The binder covered a largely helical surface on a thioredoxin domain-containing protein from Bacillaceae, where aromatic and aliphatic side chains lay beside several acidic ones. It was a minibinder of 67 residues that met this surface with its first and third helices.

Target sequence: MKNILSHKTGINIGDELPDLYFFQLDGTKVDLIKDESYILIFVSNYCLYCIDLLPEVEKIKDVSKKHKLILFSTGDSEDNIEMKKYFNWKFPVIHLTEDEMEKYFKIVKQPFCIITNKNKVKQKGVIYNHKDFIAMFNLL

Starting binder sequence: LEELRSEVELIARLFERYARRYGIDAREFFAEVRREVAEIRDEEALLARLHSMVREFREFAARELAR

Predicted starting complex, target first:
Amino acid sequence: MKNILSHKTGINIGDELPDLYFFQLDGTKVDLIKDESYILIFVSNYCLYCIDLLPEVEKIKDVSKKHKLILFSTGDSEDNIEMKKYFNWKFPVIHLTEDEMEKYFKIVKQPFCIITNKNKVKQKGVIYNHKDFIAMFNLL
Amino acid sequence: LEELRSEVELIARLFERYARRYGIDAREFFAEVRREVAEIRDEEALLARLHSMVREFREFAARELAR
């Protein structure tokens, strides 16, 4: 199956992130703050490449002290709590459906990464591991 | 080796939760996976089983949802 829109997936480079907030299971609000820089990672729990990426997300977080990492996962709250505990992740893990990933971030392929500086998308694309992320990050 | 076994168990639990949400009876599927994983002593073989579990579950769930 050809994915004819793969080069158009994800919010366009140069565009702003949507003005959104999310809630974690414990009621904690997570805002996409306009003056903040982010590494946004999008995974599906039922995707082989996404499952292989999970053990490497902590290394990706450690690449930059400037960027805050948020993981968006198709997992429900119990899935996200269990993954967060297993991997000892300290960054937010937020539930989104695949339809919400497309609606809010224009993403139709996972695993996917969006890197922003101060409300502007600087890089985007599919990543499969820490090495792919480093290559993308170095283009900033 | 034991860390990879733990990861397989994590992923199996996530898939079992998915199955329950959509009314899929996956008890037999994961009983077999767990029996097989318990006997694997080679890390490459265990990783291969994790990957095959993912592919097999996706096919199984797709068939069940189409019914």

All structures and binding effects here were predicted by a model, and experiments might show something different.

## Mutant 1: L10F

The binder's Leu10, in helix 1, rested against the target's Glu82, Tyr86 and Phe87. With phenylalanine in its place, predicted binding was weaker, and the starting design remained the current lead. The mutant could not be placed reliably on the target, so no contacts explained why a ring failed to help beside aromatic neighbours.

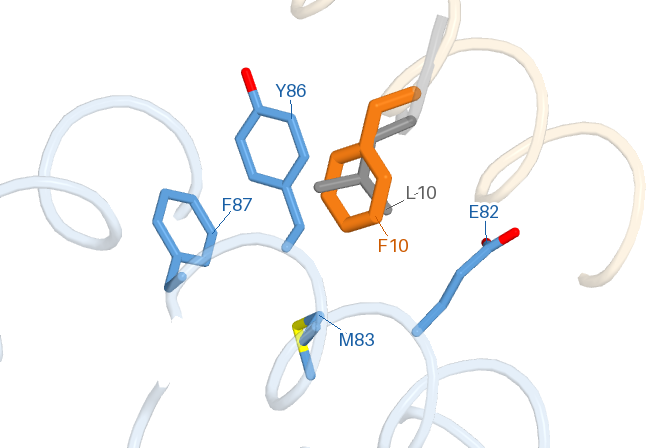
L10F beside target Glu82, Met83, Tyr86 and Phe87, with the old side chain in gray, the new one in orange and target residues in blue. These views use one predicted model apiece and draw its polar contacts as dashes; the text counts only contacts that most of the models share.

## Mutant 2: E7P/I11L/R58K

In helix 1, the backbone of Glu7 hydrogen-bonded to target Tyr86, and Ile11 touched target Ile51. Arg58, in helix 3, hydrogen-bonded to the backbone of target Tyr46. Computed binding went down when all three were replaced, and the binding geometry was uncertain. Proline may have disturbed the helix, although its effect was not isolated.

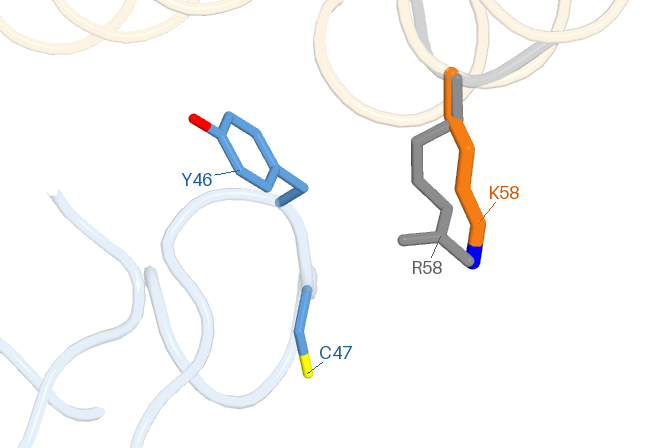
R58K laid onto the earlier design's pose, near target Tyr46 and Cys47.

## Mutant 3: R13Q/L14M/R21H

Along helix 1, Arg13 formed a salt bridge with target Glu82, Leu14 lay against target Asp79 and Met83, and Arg21 paired with target Asp76 and Asp79. Together the edits were expected to hurt. No dependable complex emerged. Removing positive charge opposite an acidic patch was a possible cause, but no single edit could be blamed.

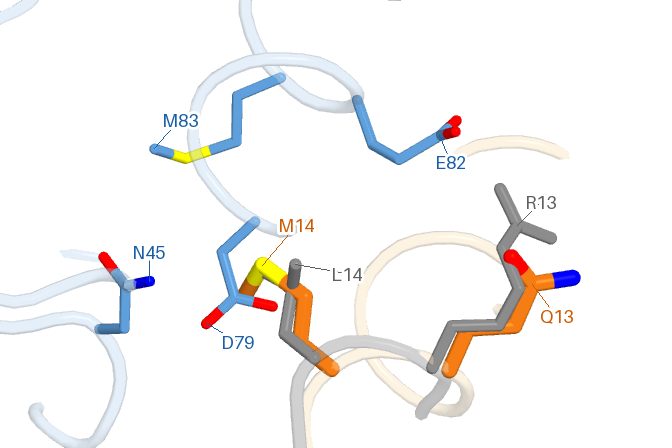
L14M and R13Q with target Asn45, Asp79, Glu82 and Met83.

## Mutant 4: E7V/R13Y/R55Y

These edits replaced Glu7, whose backbone bonded to target Tyr86, Arg13, the partner of target Glu82, and Arg55 in helix 3, which only grazed target Leu48. Predicted affinity fell. The binder's position was unresolved, leaving it unclear which of the uncharged replacements mattered.

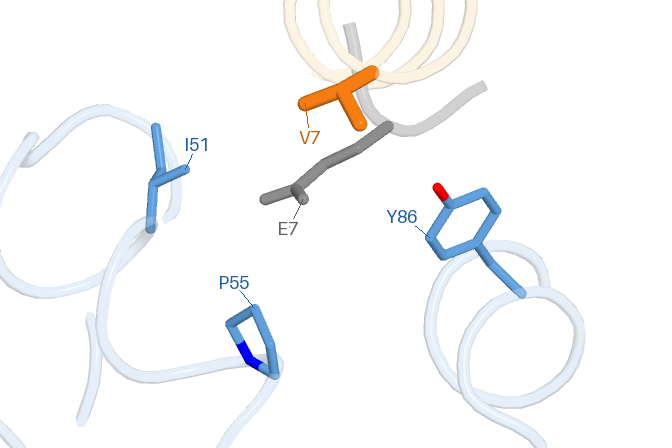
E7V with target Ile51, Pro55 and Tyr86.

## Mutant 5: S6F/Y18L/R55V

In helix 1, Ser6 sat against target Tyr86 and Tyr18 against target Tyr46, while Arg55 of helix 3 brushed target Leu48. The combination was predicted to diminish binding, so the starting design was still the current lead. Losing the ring at position 18 may have cost aromatic packing, but there was no trustworthy arrangement in which to check this.

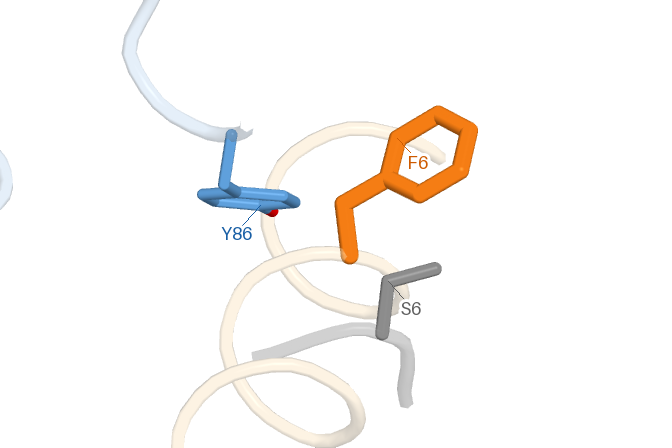
S6F beside target Tyr86.

## Mutant 6: L10F/F15K/Y22F

All three edits lay in helix 1. Leu10 touched target Glu82, Tyr86 and Phe87, Phe15 leaned on target Tyr46, and Tyr22 had no consistent partner. Predicted binding was far stronger, and this mutant became the current lead, carrying all three edits forward.

The binder shifted on the target. Phe10 kept the leucine's partners and added target Met83, Lys15 lay along target Ile51 and formed a salt bridge with Asp52, and Phe22 now met target Tyr46. Elsewhere, Ile11 reached target Pro55, and Ser6 exchanged its packing against target Tyr86 for hydrogen bonding. Glu3 lost its backbone bond to that tyrosine, and Leu14 left target Asp79.

Since L10F alone had been expected to hurt, the gain probably required one or both of the other edits, perhaps through a shift that made room for the ring.

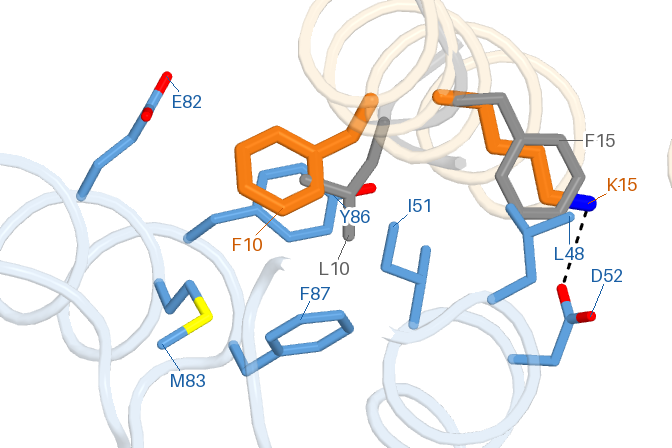
L10F and F15K, with the old binder laid onto the new pose, among target Leu48, Ile51, Asp52, Glu82, Met83, Tyr86 and Phe87.

## Mutant 7: K15L/R17P/Y18H

In the current lead, Lys15 engaged target Ile51 and Asp52, Arg17 formed salt bridges with target Asp79 and Glu82, and Tyr18 nestled among target Tyr46, Cys47, Leu48 and Ile51. Computed binding went down sharply with these replacements, and no reliable placement was found. Lost charge pairing, a smaller ring and a proline within helix 1 could each have contributed.

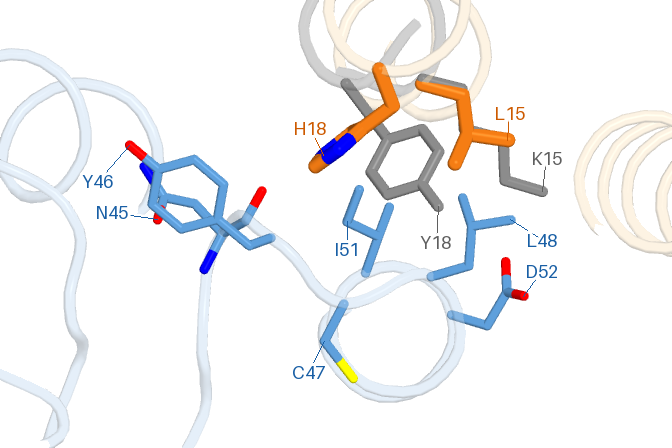
Y18H and K15L laid onto the earlier design's pose, with target Asn45, Tyr46, Cys47, Leu48, Ile51 and Asp52.

## Mutant 8: V54Q

Val54, in helix 3, presented a nonpolar side chain to target Asp52. Glutamine was predicted to boost binding, and the edit joined the current lead. Gln54 still touched that aspartate, with no new hydrogen bond evident. Meanwhile, Leu14 gained contact with target Met83, and Arg13 lost its salt bridge to target Glu82. A polar amide plausibly made a better neighbour for a carboxylate than valine had.

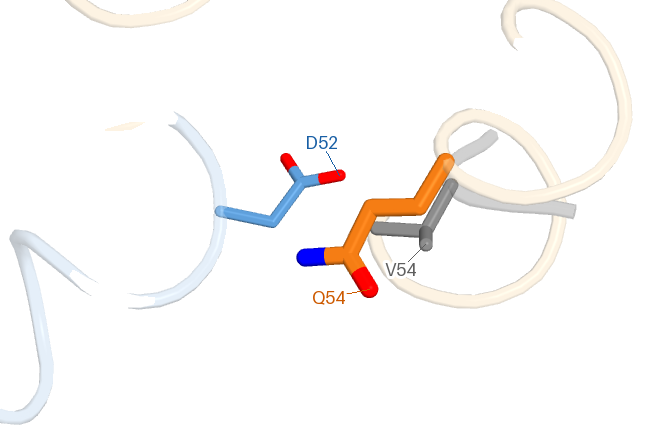
V54Q beside target Asp52.

## Mutant 9: K15Y/F22H/A61V

Lys15 contacted target Ile51 and Asp52, Phe22 rested on target Tyr46, and Ala61 in helix 3 scarcely reached target Leu48. Predicted affinity fell steeply. Tyr15 touched target Leu48 and Ile51 and hydrogen-bonded to Asp52, His22 stayed against target Tyr46, and Val61 found no lasting contact.

Arg13 regained target Glu82, but Glu7, Ile11 and Leu14 parted from target Pro55, Ile51 and Met83, respectively. The missing salt bridge at position 15 was one suspect, and looser packing along helix 1 was another.

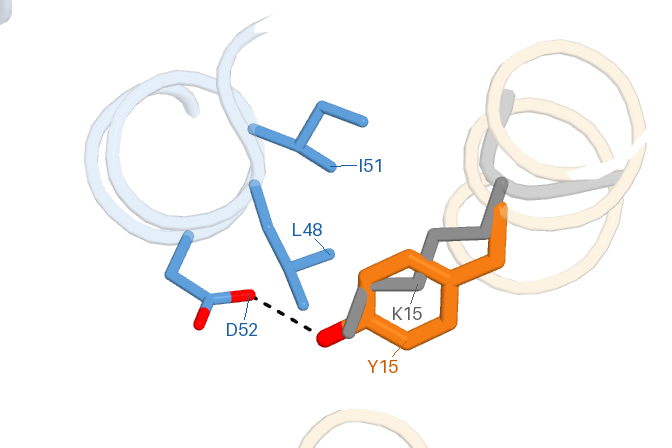
K15Y in the triple mutant, with target Leu48, Ile51 and Asp52.

## Mutant 10: K15Y

Here the only residue replaced was Lys15, which lay across target Ile51 and paired with Asp52. Predicted binding was much weaker. Tyrosine again touched target Leu48 and Ile51 and hydrogen-bonded to Asp52, while Leu14 lost target Met83. This edit alone was thus enough for a large loss, suggesting that a neutral hydrogen bond and extra packing could not replace the charge pair.

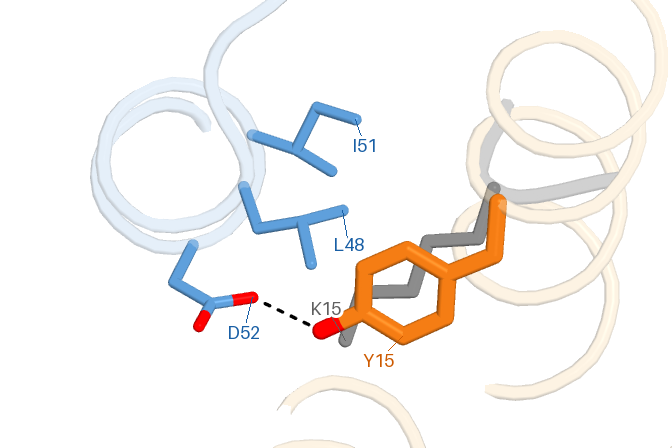
K15Y alone, with target Leu48, Ile51 and Asp52.

## Mutant 11: R21F

Arg21 lay against target Asn45 and Tyr46 in a loop, hydrogen-bonded to the backbone of that asparagine and formed a salt bridge with target Asp79. Phenylalanine was expected to hurt badly. The complex was too uncertain to read, but a bulky, wholly nonpolar ring may have suited this partly polar site poorly.

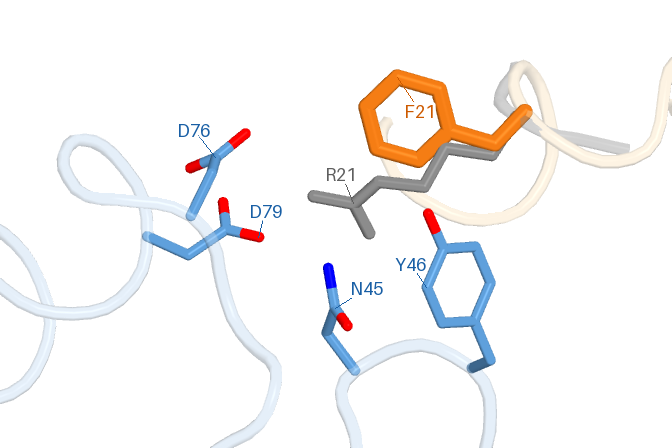
R21F laid onto the earlier design's pose, with target Asn45, Tyr46, Asp76 and Asp79.

## Mutant 12: E7F

Glu7 touched target Pro55 and bonded through its backbone to target Tyr86. Computed binding went far down with phenylalanine, and the binder had no well-defined position. A backbone bond needs no particular side chain, so crowding by the ring or loss of the charge seemed the likelier cause.

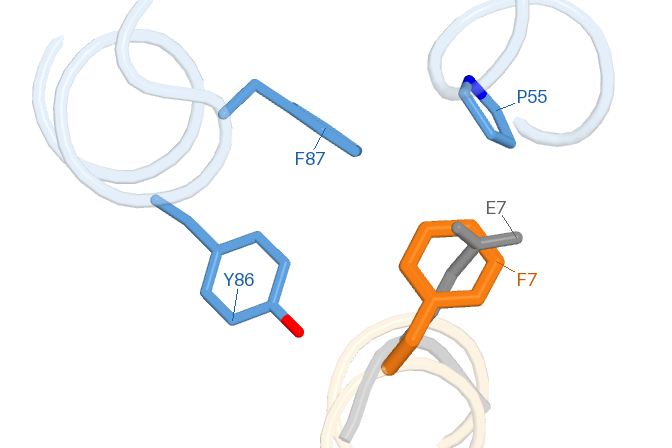
E7F with target Pro55, Tyr86 and Phe87.

## Mutant 13: K15L

This edit put an aliphatic side chain in place of Lys15, the partner of target Ile51 and Asp52. It was predicted to diminish binding greatly, and no new contacts could be assigned. Leucine could in principle pack against isoleucine but could not pair with aspartate, which again pointed to a need for positive charge.

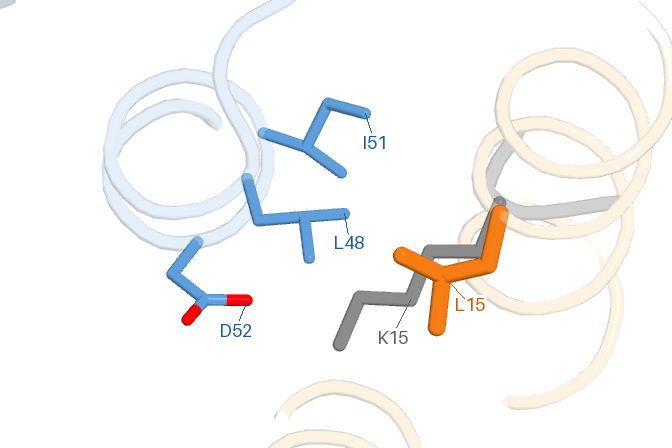
K15L with target Leu48, Ile51 and Asp52.

## Mutant 14: F57M

Phe57, in helix 3, pressed against target Leu48. With methionine there, predicted affinity fell markedly, and the model settled on no convincing complex. Both residues are hydrophobic, so the ring's shape and rigidity may have mattered, either at the interface or in supporting the binder's fold.

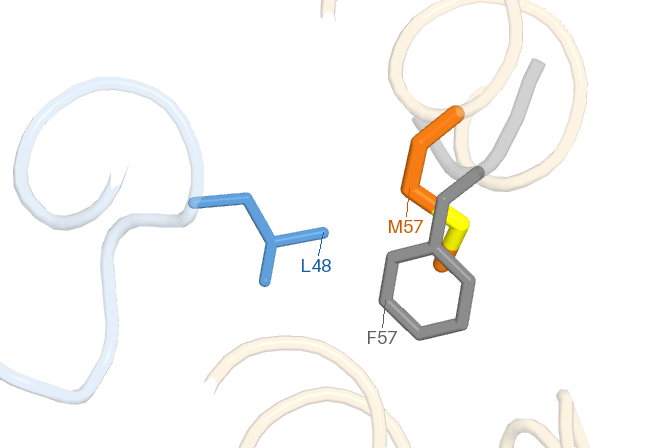
F57M beside target Leu48.

## Mutant 15: L14Q/R21M/Q54I

Leu14 touched target Ile51 and Met83, Arg21 engaged target Asn45, Tyr46 and Asp79, and Gln54 adjoined target Asp52. Predicted binding was far weaker after these edits, with no credible bound arrangement. They put a polar group at a hydrophobic contact and nonpolar groups near acids, and any of these mismatches might have been responsible.

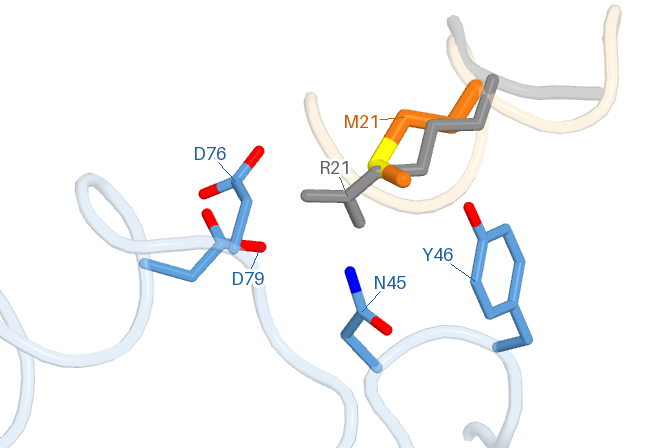
R21M laid onto the earlier design's pose, with target Asn45, Tyr46, Asp76 and Asp79.

## Mutant 16: R21H

Histidine replaced Arg21, which reached target Asn45, Tyr46 and Asp79. Computed binding went up, and this mutant became the current lead. His21 kept only the contact with target Tyr46, and Leu14 lost target Met83, so the contacts did not explain the gain.

The arginine's salt bridge was evidently dispensable, and its loss alone could not account for the R21F result. Perhaps a compact, polar ring fitted where a larger, nonpolar one did not. Mutant 3 had also contained R21H, but alongside other edits and before the binder shifted.

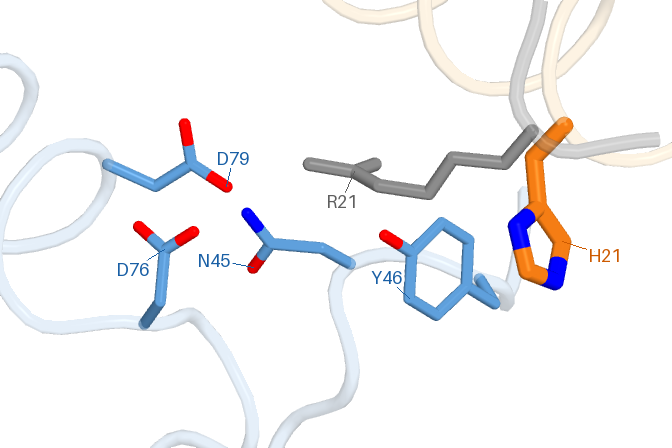
R21H with target Asn45, Tyr46, Asp76 and Asp79.

## What the predictions favored

The best design overall was mutant 16, carrying L10F/F15K/R21H/Y22F/V54Q. Its interface was modelled with confidence, and its predicted binding was far stronger than that of the starting design.

Final binder sequence: LEELRSEVEFIARLKERYARHFGIDAREFFAEVRREVAEIRDEEALLARLHSMQREFREFAARELAR

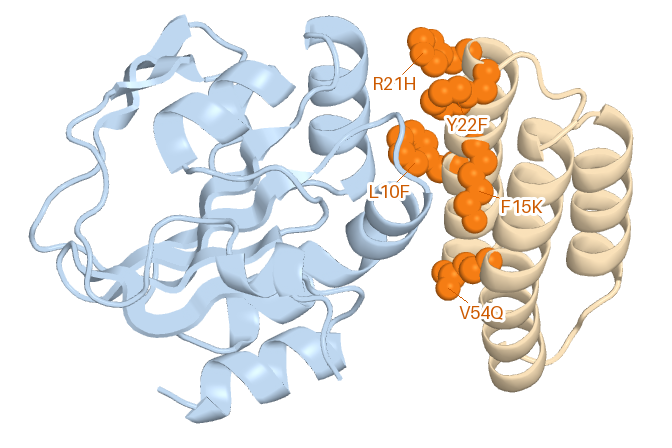
The whole final complex, with the target in pale blue, the binder in pale orange and side chains that differ from the start as orange spheres.

The predictions favored a helix 1 that combined hydrophobic packing with well-placed positive charge. The clearest preference was for Lys15 opposite target Asp52. Around it, Ile11 and Leu14 covered target Ile51, Arg17 paired with target Asp79 and Glu82, and Ser6 and the backbone of Glu7 bonded to target Tyr86. Rings flanked this stretch, with Phe10 against target Met83, Tyr86 and Phe87, and Tyr18, His21 and Phe22 around target Tyr46, although neither Phe10 nor Phe22 was shown to help by itself.

In helix 3, the predictions favored polar Gln54 beside target Asp52 and aromatic Phe57 against target Leu48, with Arg58 engaging target Tyr49 and Asp52. They argued against tyrosine or leucine at binder position 15, phenylalanine at 7 or 21, methionine at 57 and, less certainly, proline within helix 1.